User: The target is an ACT domain-containing protein from Bacillaceae, possibly just one domain of it, and the binder is a 78-residue minibinder.

Target: MPNQLQYSLKTQFSFCVSDKKLSCILSEIANQGININGYEQSVFPTKRNFNMVRLVPGTTESQTKDDYYTVIAILRDFGVCFNQKKVIQILDLPAGVPGQINTIFGALWCKVDVFSIYIGENDSLYLDVSDNHKAICKLSQDPIKQCPKNC

Starting binder: DDSGKVEIWVFKDDEEDSLGIYLKFPDGGKKEVHISGLKEFLKNSGDDDFNESIKKLLKKEFKDLDDKIIERILKMLQ

The two are predicted to dock like this:
């Protein structure tokens, strides 16, 4: 791991929505020319045909005001309740080097709540955690220390 | 009870006239409040507006729920 963590804070939109409405939302985001740099989707546990979605608009390098406000407008037009949250975008991970998820999750799981880790464009990773500052501090250590475990 | 440690997911289903609020707590606990017949629920709440009706429901269903979490939920419903 490099001595200096390369990261950015990006706005994540999270929302729960039906299959049909999700398809319409994704189509409208595409029709308006908005890139999705990070995306995670899973089945909502208690309502059939509903999805839990995490979505980071923009590119690896930038998230513009147009990216941000266009997504807000689309979600509001479809009547979707959503949350906006700063998530950690991990940058410059070495391509083809194994163990990146192990290093990141292994350092964090006993220190913060890790709600999600998902892959973004250009081999970036997004971290949705309970405490961004604490997570960044742990990942900035040299060397990065693992939580105690017995495998 | 830091508000950043509770995961909050909210959905509205306009076809079913329903609202769902799903909370995941740090201890692994999960709670959901589901309102069927949302329009009728709001009529029966008297003079309260939408946010106040939801706030009263959340306080009724979750006696010890942190007010900061309630405020986060209401913000998502705007």
């Amino acid at each position: 791991m490099p001595n200096q963590l390369q990261y950015s804070l990006k706005t994540q939109f999270s929302f729960c929505v039906s299959d049909k409405k999700l398809s319409c939302i994704l189509s409208e985001i595409a029709n308006q020319g908005i890139n999705i740099n990070g995306y995670e989707q899973s089945v909502f546990p208690t309502k059939r045909n509903f999805n839990m979605v995490r979505l980071v608009p923009g590119t690896t390098e930038s998230q513009t005001k147009d990216d941000y406000y266009t997504v807000i407008a689309i979600l509001r037009d479809f009547g979707v309740c959503f949350n906006q949250k700063k998530v950690i975008q991990i940058l410059d991970l070495p391509a083809g080097v194994p163990g990146q998820i192990n290093t990141i999750f292994g350092a964090l799981w006993c220190k913060v709540d890790v709600f999600s880790i998902y892959i973004g464009e250009n081999d970036s990773l997004y971290l949705d955690v309970s405490d961004n500052h604490k997570a960044i501090c742990k990942l900035s250590q040299d060397p990065i220390k693992q939580c105690p475990k017995n495998c | 009870d830091d508000s950043g440690k509770v995961e909050i997911w909210v959905f509205k289903d306009d076809e079913e006239d329903s609202l769902g609020i799903y909370l995941k707590f740090p201890d692994g606990g999960k709670k959901e409040v589901h309102i069927s017949g949302l329009k009728e629920f709001l009529k029966n709440s008297g003079d309260d507006d939408f946010n106040e009706s939801i706030k009263k429901l959340l306080k009724k269903e979750f006696k010890d729920l942190d007010d900061k979490i309630i405020e986060r939920i209401l913000k998502m419903l705007q």

What is the site like?

Expert: It is mostly strands and loops, with hydrophobic side chains bordered by charged ones. The binder's first strand makes most of the contacts: W9 lies against target S14, F15, M52, V53 and R54, and F11 against target C16, F44, K47 and F50. Binder E7 forms a salt bridge with target R54, while binder D13 and E16 pair with target K47. All structures and effects on binding here are predicted, not measured.

User: With the starting binder as the reference, what does E61→K do?

Expert: It is expected to make no real difference, so the reference stays. Position 61, in the binder's second helix, has no lasting contact with the target under either charge. Binder E32 nestles against target T46 in this mutant, without apparent benefit.

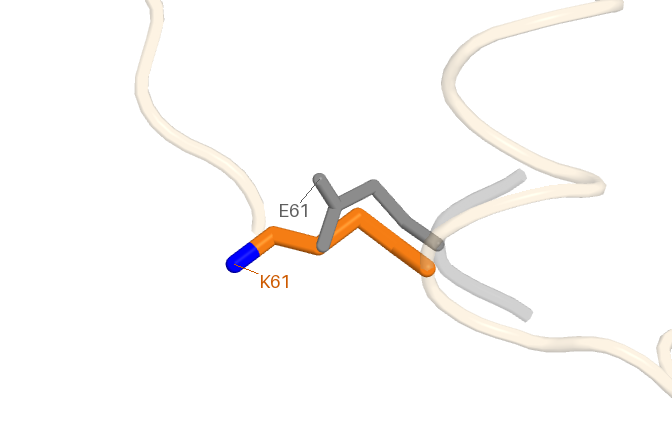
E61→K has no target residue near enough to draw; close-ups show the old side chain in gray, the new in orange and any target residues in blue. Here and below, any dashes link polar atoms that lie close in one sampled model; the text counts only contacts that most of the models share.

User: And V10→I, in the first strand?

Expert: This edit is expected to help, and the mutant becomes the reference. Both side chains rest against target C81. Isoleucine keeps valine's beta branching, which suits a strand, and its extra carbon probably fills the space beside the cysteine better.

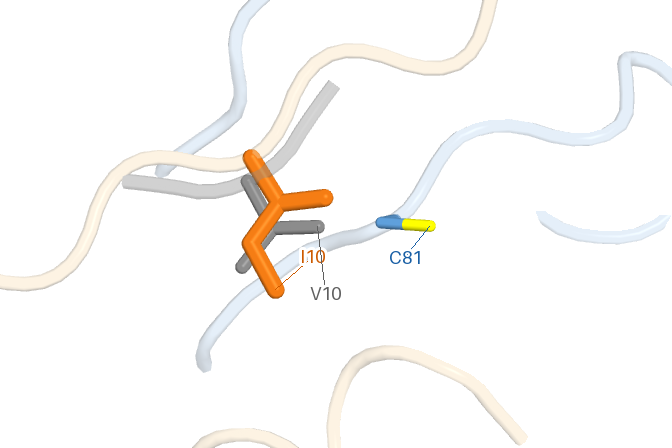
V10→I beside target C81.

User: What about K55→R?

Expert: Predicted binding hardly moves, and the edit is not kept. It swaps one positive side chain for another in the second helix, where neither engages the target.

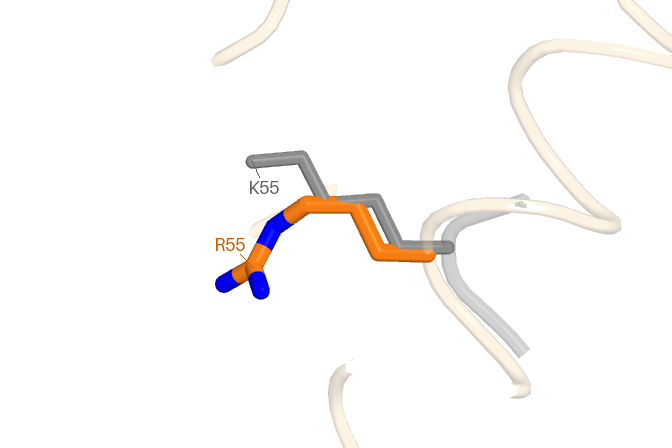
K55→R, with no target residue close enough to show.

User: How do F11→I, S18→T and Y22→W fare together?

Expert: They are expected to hurt, so none is carried forward. I11 retains the phenylalanine's partners, but on the second strand T18 gives up a faint contact with target K47, and W22 meets target F44 without reaching P45. Elsewhere, binder W9 loses target V53, binder D13 loses target F50, and binder E32 loses its hydrogen bond to target T46. The interface seems to loosen, though no single edit can be blamed.

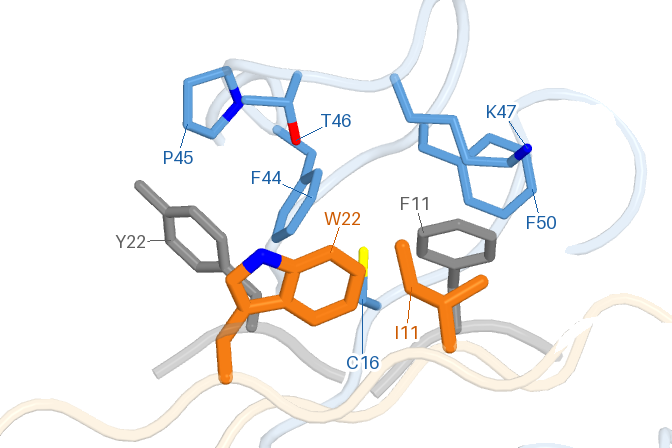
F11→I and Y22→W with target C16, F44, P45, T46, K47 and F50.

User: What happens with K5→L, W9→Y and F11→Q?

Expert: Expect this set to hurt badly; the reference stands. The binder can no longer be placed reliably, so its new contacts are unknown. K5, in the opening loop, only grazes the target in the reference, whereas W9 and F11 cover much of the hydrophobic surface. Shrinking one ring and replacing the other with a polar amide plausibly undermines that core, but the effects cannot be separated.

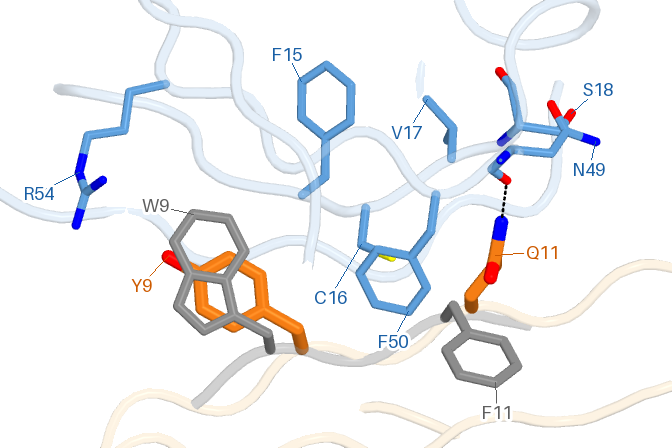
W9→Y and F11→Q with target residues including F15, C16, F50 and R54.

User: And I10→F with E32→Y?

Expert: This pair is expected to hurt severely and is dropped. Again, no trustworthy bound arrangement emerges. In the reference, I10 touches target C81, and E32, on the third strand, hydrogen-bonds to target T46. A bulky ring might crowd the first contact or disrupt the second.

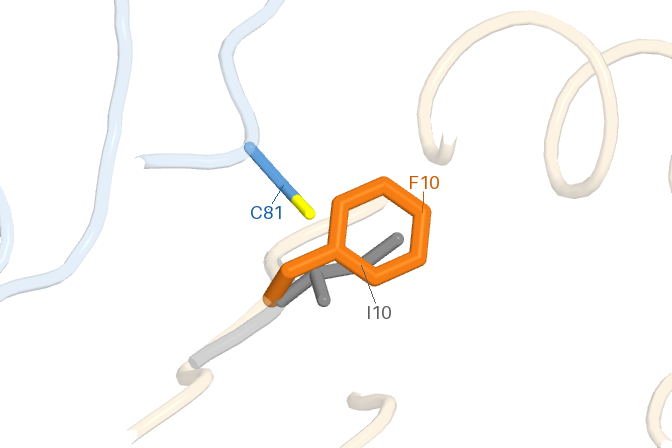
I10→F next to target C81.

User: What about K5→R with Y22→W?

Expert: Together they are expected to help, giving a new reference. Where K5 merely brushes target D113, F115 and S130, R5 forms a salt bridge with D113, perhaps through arginine's longer reach and broad charged tip. W22 covers target F44 and P45 as tyrosine does, while binder K12 slips off target C81. The bridge is a tempting explanation, but this mutant alone cannot assign the credit.

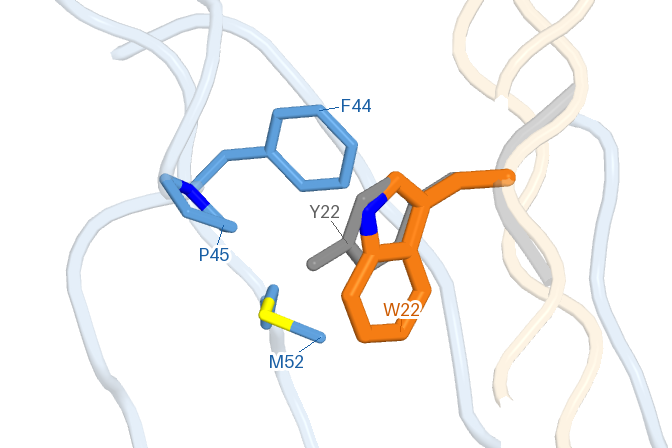
Y22→W with target F44, P45 and M52.

User: What does F11→V do by itself?

Expert: It is expected to leave binding about level, and F11 stays. Valine still reaches target C16, F44, K47 and F50, suggesting that a ring is not essential here. Binder K12 regains target C81, while the W9, W22 and E32 contacts with target V53, P45 and T46, respectively, lapse. The earlier mutant containing F11→I lost those three too, so their loss alone is unlikely to explain its decline.

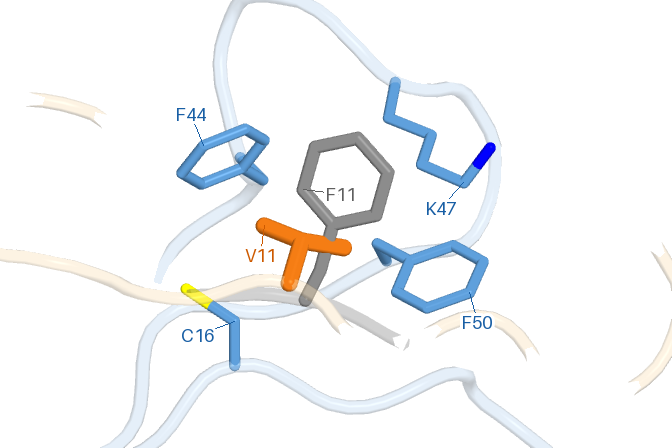
F11→V among target C16, F44, K47 and F50.

User: What if W22→Y restores the tyrosine?

Expert: No appreciable change is expected, and the reference keeps W22. Either ring lies against target F44 and P45, and binder K12 returns to target C81. Since this mutant keeps R5 and does about as well, K5→R probably supplied the earlier gain.

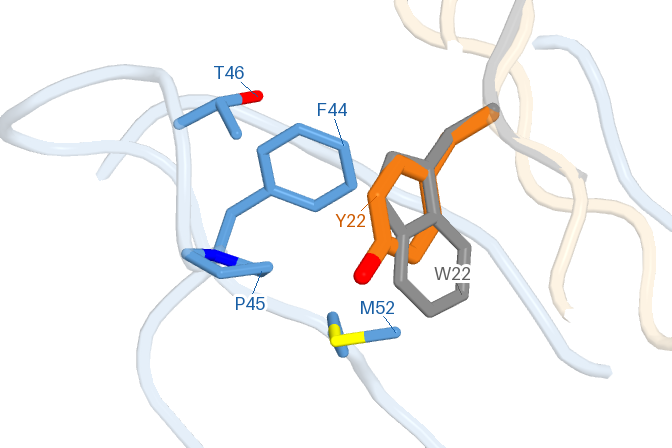
W22→Y near target F44, P45, T46 and M52.

User: How about I10→F, D13→E and L77→F?

Expert: The combination is expected to hurt a great deal and is discarded. F10 still touches target C81, and F77, in the third helix, now presses on that cysteine too, where leucine only skims it. E13 keeps target F50 but loses aspartate's contact and salt bridge with target K47. Crowding or the missing bridge could be responsible. Both mutants containing F10 fare very poorly, which casts suspicion on it without isolating it.

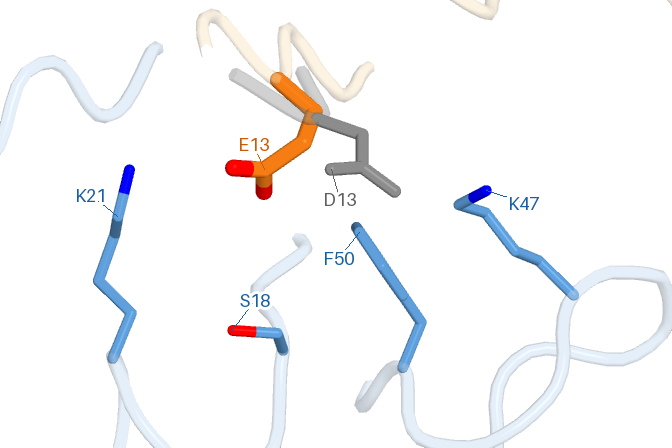
D13→E with target S18, K21, K47 and F50.

User: And R5→M with E32→Q?

Expert: These are expected to hurt, so the reference holds. Uncharged M5 cannot form the salt bridge with target D113 and only lightly touches that region. Q32 preserves the hydrogen bond to target T46. The lost bridge is therefore the likelier cause, although removing the charge at position 32 may contribute.

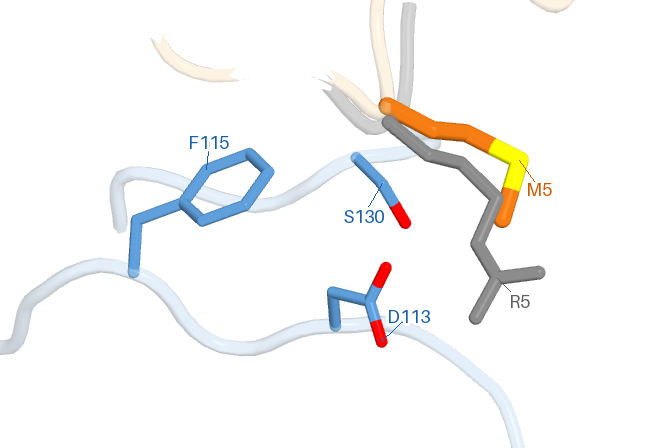
R5→M with target D113, F115 and S130.

User: What does I10→E do?

Expert: Glutamate is expected to hurt, and isoleucine stays. E10 still meets target C81, and binder K12 touches it again too. The cysteine offers no positive charge to offset a carboxylate, and glutamate is less suited to a strand; either could explain the loss.

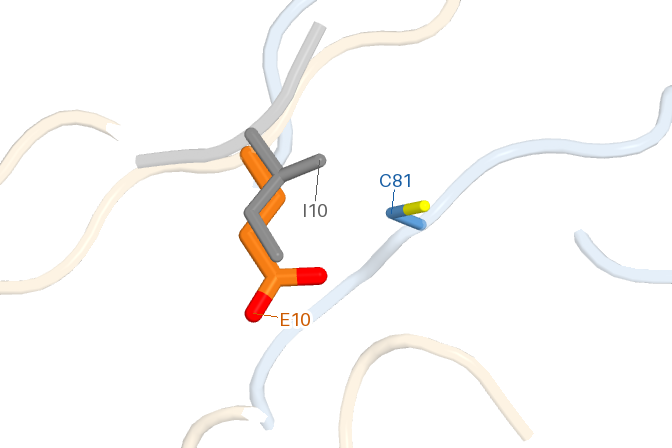
I10→E beside target C81.

User: And L77→I?

Expert: The expected effect is neutral, so L77 remains. Both side chains just skim target C81 from the third helix, apparently too lightly for their different shapes to matter.

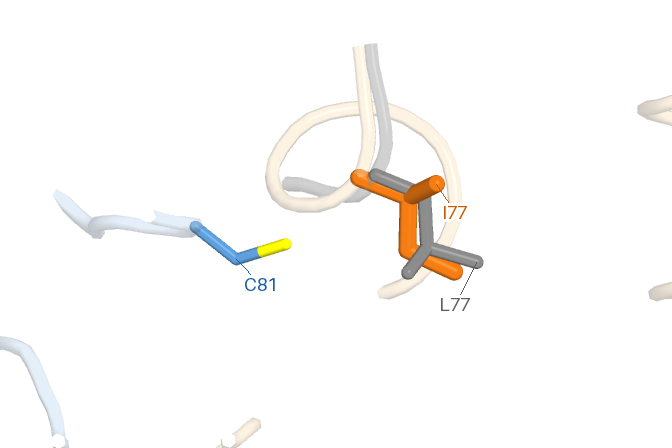
L77→I near target C81.

User: What comes of G4→D, H34→K and Q78→N?

Expert: The trio is expected to help, and all three enter the reference. The contacts do not explain why. D4, like glycine, only grazes target F115 and S130 from the opening loop, and position 78, at the chain's end, stays out of contact. On the third strand, H34 has no regular partner, while K34 comes near target K47, a like charge that would normally repel. No edit can be credited individually.

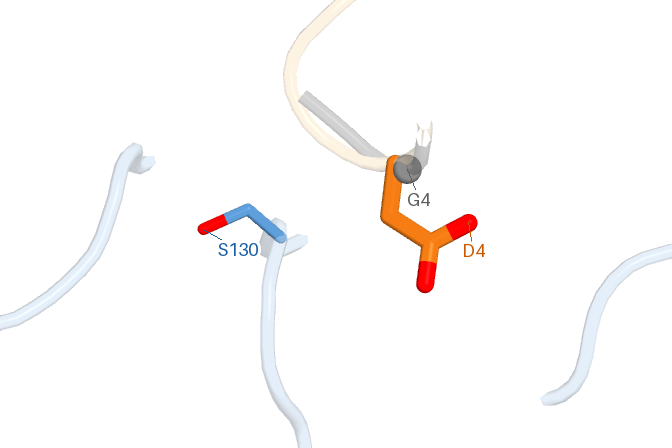
G4→D near target S130.

User: What about F11→V with D48→G and D67→E?

Expert: They are expected neither to help nor to hurt, and none is adopted. V11 again keeps the phenylalanine's partners, while binder W9 loses target V53 and binder W22 loses target P45. Positions 48 and 67, in the second and third helices, do not engage the target before or after. This supports the view that position 11 tolerates a smaller hydrophobic residue.

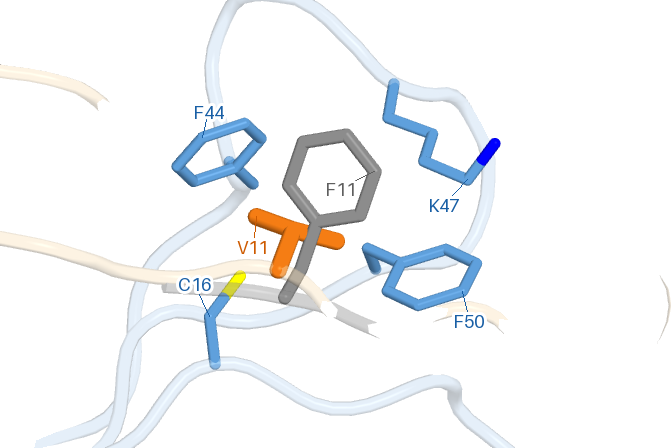
F11→V with target C16, F44, K47 and F50.

User: And I10→L?

Expert: Leucine is expected to hurt, leaving I10 in place. It touches target C81 just as isoleucine does, so the partner alone explains nothing. The two share size and hydrophobicity, but leucine branches farther from the backbone. Shape or strand preference probably matters, consistent with the poor results for glutamate and the phenylalanine mutants, which also lack beta branching.

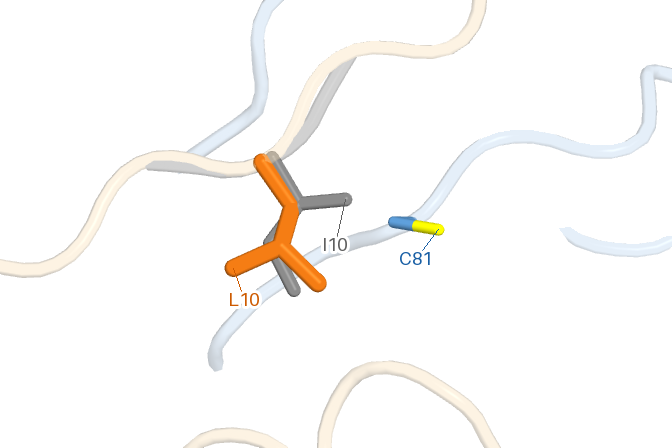
I10→L against target C81.

User: What do G29→S and K31→E do?

Expert: Binding is expected to stay much the same, and the reference is unchanged. Both positions lie in the third strand, and neither the old nor the new side chains settle against the target.

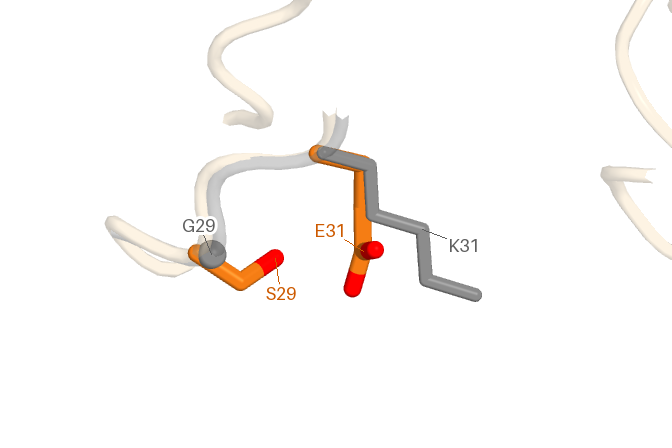
G29→S and K31→E, with no target residue near enough to draw.

User: Which design is best overall?

Expert: The current reference, carrying G4→D, K5→R, V10→I, Y22→W, H34→K and Q78→N. It is predicted to bind far better than the start, with a confidently modelled interface. That interface also includes a salt bridge from binder D14 to target K21, which cannot be traced to a particular edit.

Final binder: DDSDRVEIWIFKDDEEDSLGIWLKFPDGGKKEVKISGLKEFLKNSGDDDFNESIKKLLKKEFKDLDDKIIERILKMLN

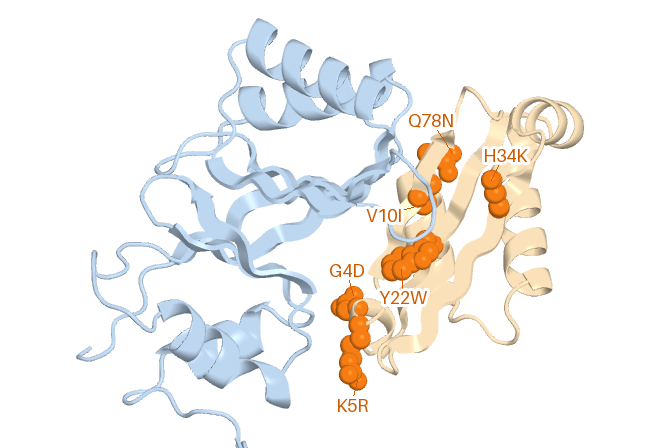
The final complex, with the target pale blue, the binder pale orange and side chains that differ from the start as orange spheres.

User: So what does this target want from a binder?

Expert: The predictions favor a hydrophobic first strand flanked by complementary charges. Binder W9 covers the patch around target F15 and M52, though it is never varied alone. Position 10 prefers a beta-branched side chain against target C81, with isoleucine ahead of valine. Position 11 accepts phenylalanine or valine near target F44 and F50, and position 22 takes either tyrosine or tryptophan against target F44 and P45.

Around that core, they favor arginine at binder position 5, facing target D113. The best design also keeps binder E7 paired with target R54, D13 and E16 with target K47, and E32 hydrogen-bonded to target T46, while binder M76 rests against target F82 and N83. These contacts are not tested individually.

The predictions argue against leucine or glutamate at position 10. Less certainly, because the edits come in groups, they disfavor phenylalanine there, removing the charge at position 5, lengthening D13, and shrinking W9 while making position 11 polar. Edits confined to positions away from the target are expected to offer little.